Side-chain swaps in an antibody Fv against a bacterial DUF2493 domain-containing protein

Target, the DUF2493 domain-containing protein: MKLIIAGGRDYRFKPKDIEQLNQLDNITEVVSGGAQGADAEGEQWAAEQGIPIKVFKADWKRYGRGAGPRRNQAMADYADAVALFPGGKGTENMFKHAQKIGLVIYDWRV

Starting Fv: VH: QITLKESGPTLVKPTQTLTLTCTFSGFSLSTFGISVSWIRQPPGKALEWLASIHSNDKKSYNPSLKSRLTVTKDTSKNQVVLTMTNMDPVDTATYYCAREEIFIADYWGQGTLVTVSS VL: DIQMTQSPSSLSTSVGDRVTITCRASQDLDGLLAWYQQKPGKAPKLLIYDASNLQSGVASRFSGSGSGTDFTFTISSLQPEDVATYFCQQDLLFPYTFGQGTKLEIK

Computed backbone of the complex, before any changes:
């Protein structure tokens, strides 16, 4: 299972977030947007678990203001599932793309 | 030079199944972030998206037509095939295939007019 | 489905005039809106993507702006070859949906 880990740029994992992630089985790859916050926390968790990481960078030169949404679309197209942590409009955008593509959604934004 | 071309019947009778082939060149449907989509335009009316098939093998269908649509790909032949069952005169339209790069439809085929008539 | 409402439905103006076409979406698109030009009997041609980005090879007199639910397409100085139908498309959510088009004519 290729898993997106996404959330706010200021969000830091709590012990319960780690416990929830540790309960997921068969994660073959963690997919990250490469941002600060939840993305970076997810990358660190994946490294500690020995899980490969694929980072999708926004292509600001090609897409300008749409680079974030396009990166999230590309991540959703690549992955099988998403774990969402508290965040803002960028996290909501990731949810919409995940829903559109039909990913498995672990919605932990509460 | 990216090109797409639609082929198939131009006349179909009501209740018959339409099969259209999109043959493309200058790109591969195995490339990350690439999709091919089918869009139709009834004469004088707005464009209507029908289906997309992604490089990751995921397929998406317009919910209003989902029971009638099937999209498949043959990456080795650079082809995408649309099948639409139970054709009706209201389905008369020009049918286009288009390339999408990360959901941007940047190259379109010339279109093929399909008339559904007794 | 995301509804796309375009205005005006038709427009007749003079060469050299500034042309403005608007598109309103039923929900926030996060800037994921495209503008197309379609000439009679021809396939659509992409002009603008992501609300404001000019597609490669497209003349600089074409531009787009807007955010949220309200978007504007502009031709800074109308040329004779710009006679066509113009329409917007959202690509945020399936099903992709299109505006009904604006037919542009020269007086």

The site is mostly helical. Target Phe56, Ala74, Tyr78 and Ile101 offer nonpolar surface around acidic Asp77, while Arg70, Lys96 and Lys100 supply positive charge. Fv residues are marked heavy or light, all others belong to the target, and numbering is sequential along each chain. All structures and outcomes here come from computation, not measurement. The starting Fv is the current lead until a design beats it.

For the design with heavy G33A, heavy E101D and light L32Y, we'd expect weaker binding than the current lead's. Heavy Gly33 sits at the edge of Asp77, heavy Glu101 forms a salt bridge with Arg62, and light Leu32 rests on Pro69. The variant cannot be placed reliably, so its contacts are unknown and no single swap takes the blame.

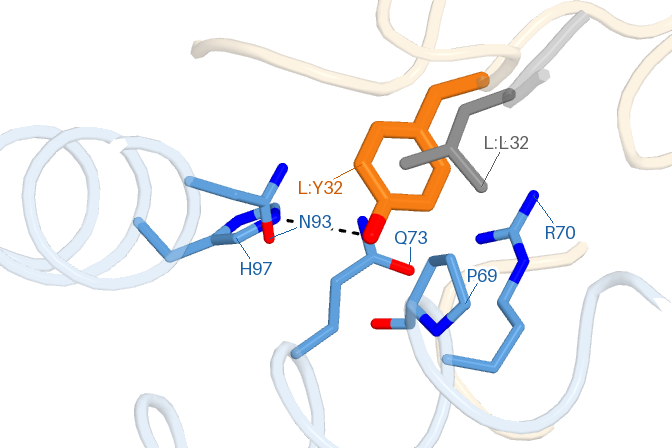
Light L32Y near Pro69 and Asn93, with the old side chain gray, the new one orange and target residues blue. Dashes in these pictures mark polar contacts in a single prediction; a bond that most other predictions lack is treated as absent in the text.

With heavy K58Y, light D91E and light F94E, binding would probably be compromised. The original residues lean on Ile101, pair with Arg70 and lie against Lys100, respectively. No dependable pose emerges, so whether the new glutamates reach those basic residues is unknown.

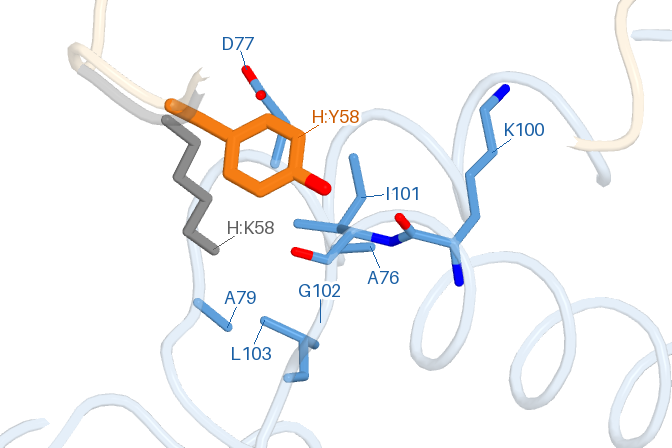
Heavy K58Y, overlaid on the earlier pose, near Asp77 and Ile101.

Our read on heavy N56G, light L32Y and light L92N is a probable gain in affinity. Light Tyr32 trades leucine's contact with Pro69 for a hydrogen bond to Asn93. Light Asn92 hydrogen-bonds to Lys96, where the leucine's backbone bonded to Lys100. Heavy Gly56 gives up asparagine's hydrogen bonds to Asp77, but the pose shifts: heavy Phe32 and the heavy Gly33 backbone engage Asp77, heavy His54 meets Ile101, and heavy Glu101 leaves Arg62 for Arg70. Polar side chains plausibly suit the Asn93 and Lys96 patch better than leucines, though the swaps' effects cannot be separated. All three carry forward in the current lead.

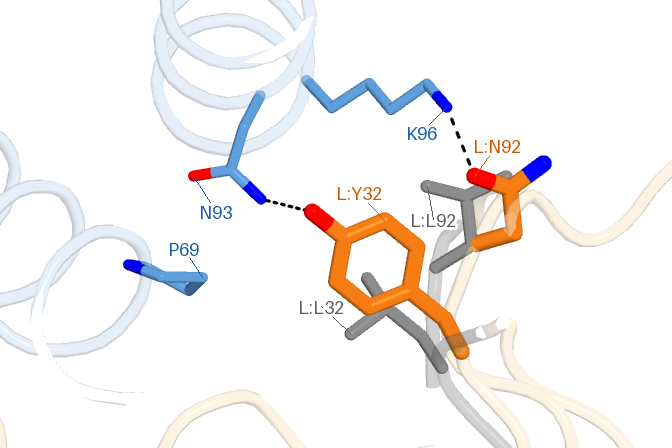
Light L32Y and L92N near Pro69, Asn93 and Lys96, with the old binder overlaid on the new pose.

Adding heavy F32Y, I34E and K58Q should make binding much weaker. In the current lead, heavy Phe32 nestles against Phe56, Ala74, Asp77 and Tyr78, and heavy Ile34 grazes Asp77. Heavy Lys58 hydrogen-bonds to the backbone of Asp77 and Ala79 while lying along Ile101 and Leu103. The variant's placement is uncertain, but an acid beside Asp77 is one possible liability.

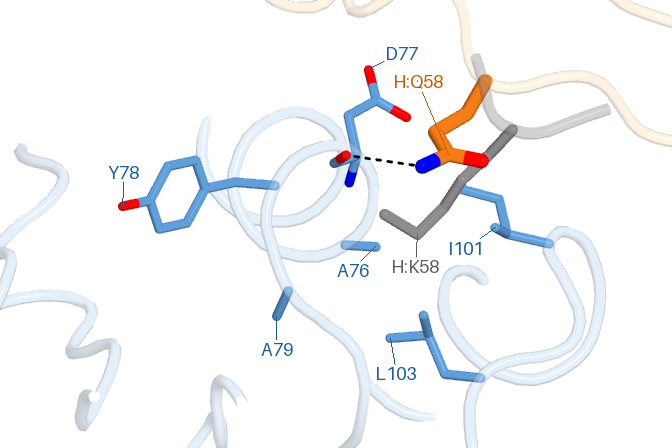
Heavy K58Q near Asp77, Ala79, Ile101 and Leu103.

Following heavy E101D alone, predicted affinity falls sharply from the current lead's, and no trustworthy pose remains. Aspartate keeps the charge but is one carbon shorter, which suggests that the salt bridge to Arg70 needs glutamate's reach.

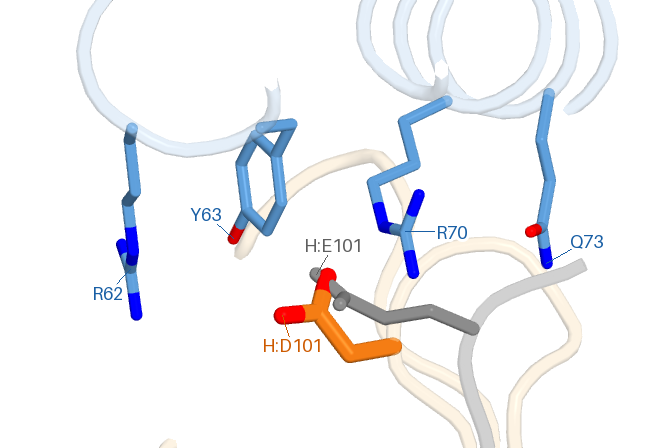
Heavy E101D, overlaid on the earlier pose, near Arg62 and Arg70.

The design with heavy S55Q, S60E and F103W is predicted to bind far worse than the current lead. Heavy Ser55 hydrogen-bonds to Asp77 and heavy Ser60 to the Lys100 backbone, while heavy Phe103 presses against Lys100. All three replacements are bulkier and may crowd the interface, though there is no reliable structure to check.

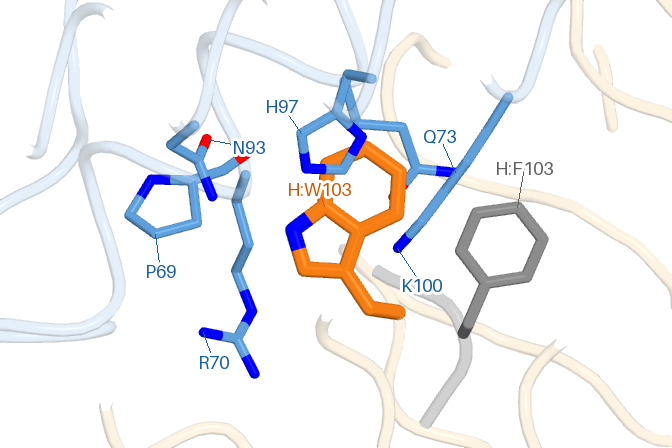
Heavy F103W, overlaid on the earlier pose, near Gln73, His97 and Lys100.

For heavy S55D, heavy I102L and light D50W, we'd expect much weaker binding. Heavy Ile102 fits against Pro69, Arg70 and His97, whereas light Asp50 has no consistent partner. The new contacts are unresolved. Aspartate may repel Asp77 where serine bonded to it, and leucine's different branching may fit less well.

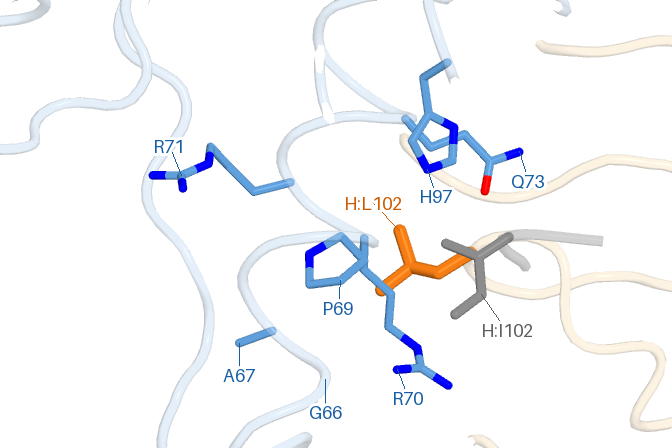
Heavy I102L, overlaid on the earlier pose, near Pro69, Arg70 and His97.

If heavy F32V were made, binding would probably suffer. The variant has no well-defined pose, but valine is likely too short to span the patch from Phe56 to Tyr78 that the aromatic ring covers.

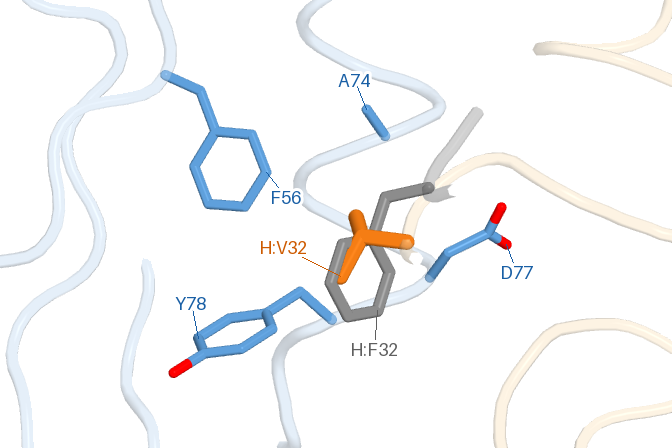
Heavy F32V near Phe56, Ala74, Asp77 and Tyr78.

Heavy S55A, K58F and F103Q read as a probable large loss in affinity. They remove the hydroxyl that bonds to Asp77, the amine that can bond to the target backbone, and the ring against Lys100. Without a credible pose, it is unclear which matters most.

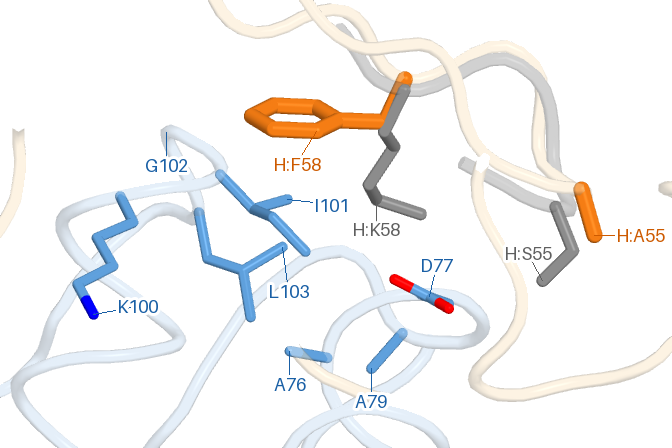
Heavy K58F and S55A, overlaid on the earlier pose, near Asp77, Ala79 and Ile101.

Introducing heavy H54N, heavy E101Q and light N92Q should weaken binding greatly. Heavy His54 hydrogen-bonds to Gln73 and Asp77, which a smaller asparagine may not manage. Neutral heavy Gln101 cannot form the Arg70 salt bridge, and light Gln92 lengthens the side chain that meets Lys96. These are only candidate causes, since the variant does not dock convincingly.

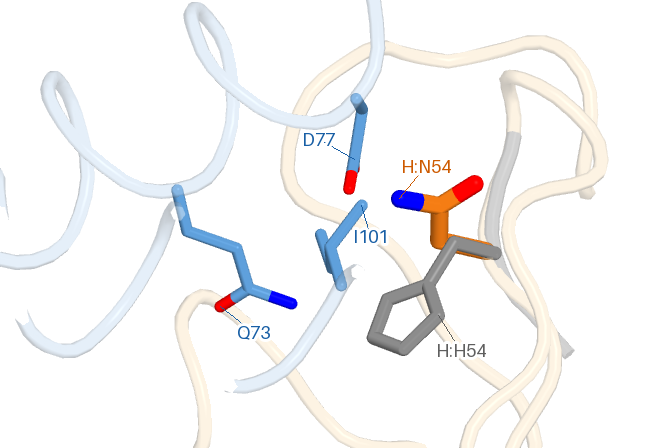
Heavy H54N, overlaid on the earlier pose, near Gln73, Asp77 and Ile101.

After heavy I102Y, heavy F103Q and light F94Q, modelled affinity drops steeply. Both rings against Lys100 become polar amides, and a large tyrosine replaces the isoleucine beside Pro69. Disrupted nonpolar packing is a reasonable guess, although the new arrangement is undetermined.

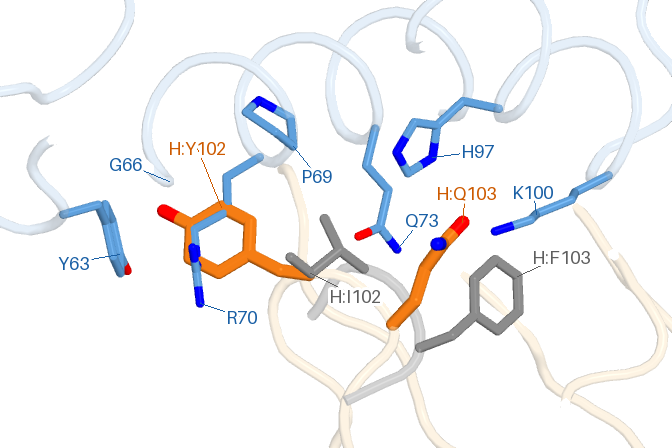
Heavy I102Y and F103Q, overlaid on the earlier pose, near Pro69, Arg70 and Lys100.

Set against the current lead, the design with heavy K58L, K59M and I102H has far worse computed binding and no settled pose. Heavy Lys59 only brushes Ile101, so likelier costs are losing heavy Lys58's hydrogen bonds or putting a polar ring in heavy Ile102's place.

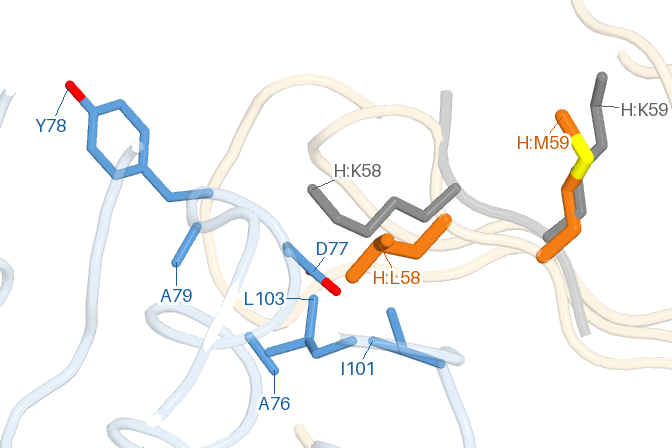
Heavy K58L and K59M, overlaid on the earlier pose, near Asp77, Ala79 and Ile101.

For light D30F alone, we'd expect binding well below the current lead's. Light Asp30 forms a salt bridge with Lys89. The phenylalanine cannot be located with confidence, but an uncharged ring seems a poor match for this lysine-bearing edge.

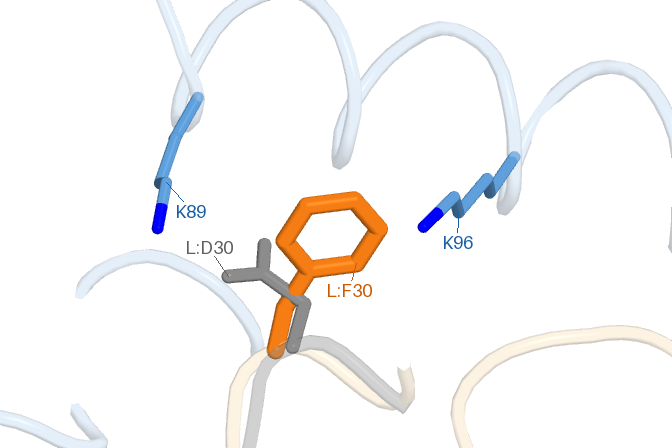
Light D30F, overlaid on the earlier pose, near Lys89 and Lys96.

With light F94L, binding would probably be greatly improved. Leucine lies against Lys100 just as phenylalanine does, and elsewhere heavy Ile102 loses its backbone hydrogen bond to Gln73. These contacts do not explain the gain, though the smaller side chain may fit the lysine's hydrocarbon stem more comfortably. The swap joins the current lead.

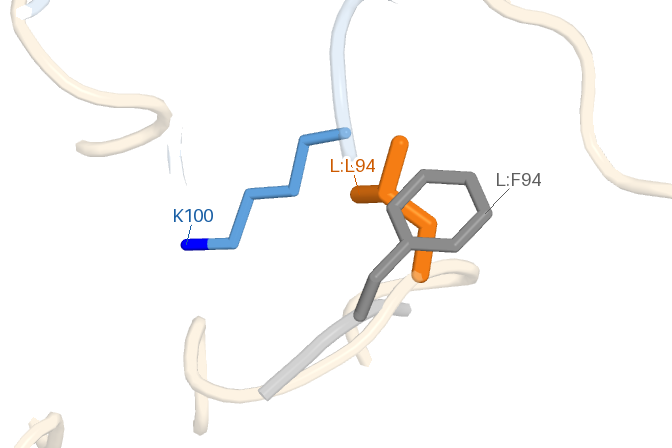
Light F94L beside Lys100.

Our read on heavy I102R is a probable large loss in affinity. Arginine still touches Pro69 and Arg70 and makes a backbone hydrogen bond to Gln73, but it loses His97 and brings positive charge close to Arg70. Heavy Gly33 and Phe103 gain contacts, while heavy His54 lets go of Asp77 and heavy Lys58 no longer rests against it. Repulsion and a looser hold on Asp77 plausibly outweigh the gains, and the swap is dropped.

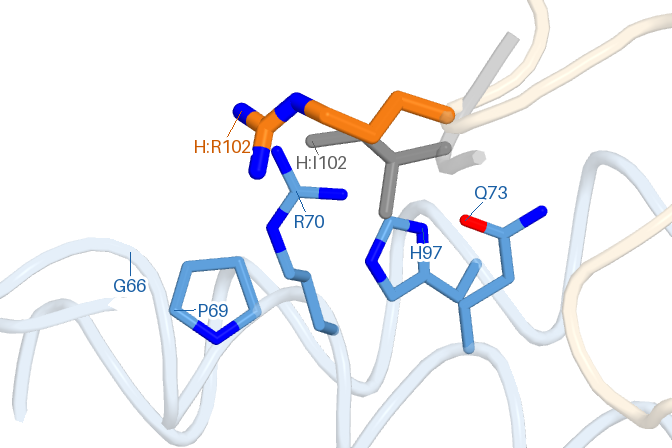
Heavy I102R near Pro69, Arg70, Gln73 and His97.

The best design overall carries heavy N56G with light L32Y, L92N and F94L. It is predicted to bind far better than the start, with moderate confidence in the modelled interface.

Final Fv: VH: QITLKESGPTLVKPTQTLTLTCTFSGFSLSTFGISVSWIRQPPGKALEWLASIHSGDKKSYNPSLKSRLTVTKDTSKNQVVLTMTNMDPVDTATYYCAREEIFIADYWGQGTLVTVSS VL: DIQMTQSPSSLSTSVGDRVTITCRASQDLDGYLAWYQQKPGKAPKLLIYDASNLQSGVASRFSGSGSGTDFTFTISSLQPEDVATYFCQQDNLLPYTFGQGTKLEIK

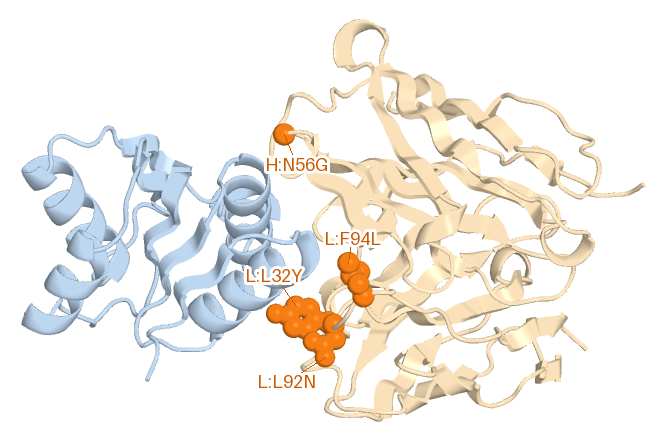
The whole final complex, with the target pale blue, the binder pale orange and side chains that differ from the start as orange spheres.

On the heavy chain, the predictions favor Phe32's ring over the Phe56 and Tyr78 patch, hydrogen-bond donors around Asp77 (His54, Lys58 and the Gly33 backbone), the long acid Glu101 for Arg70, and uncharged Ile102 against Pro69 and His97. On the light chain, they favor acidic Asp30, which in the final model pairs with Lys96 despite nearby Glu92, and aliphatic Leu94, which joins heavy Phe103 against Lys100. Light Tyr32 and Asn92 provide hydrogen bonds to Asn93 and Lys96, but are supported only as a set with heavy Gly56.

Single swaps argue against shortening heavy Glu101, shrinking heavy Phe32 to valine, replacing light Asp30 with a nonpolar ring, or placing positive charge beside Arg70. Replacing heavy Ser55, Lys58 or Phe103 also looks unfavorable, though that evidence comes only from designs with several swaps.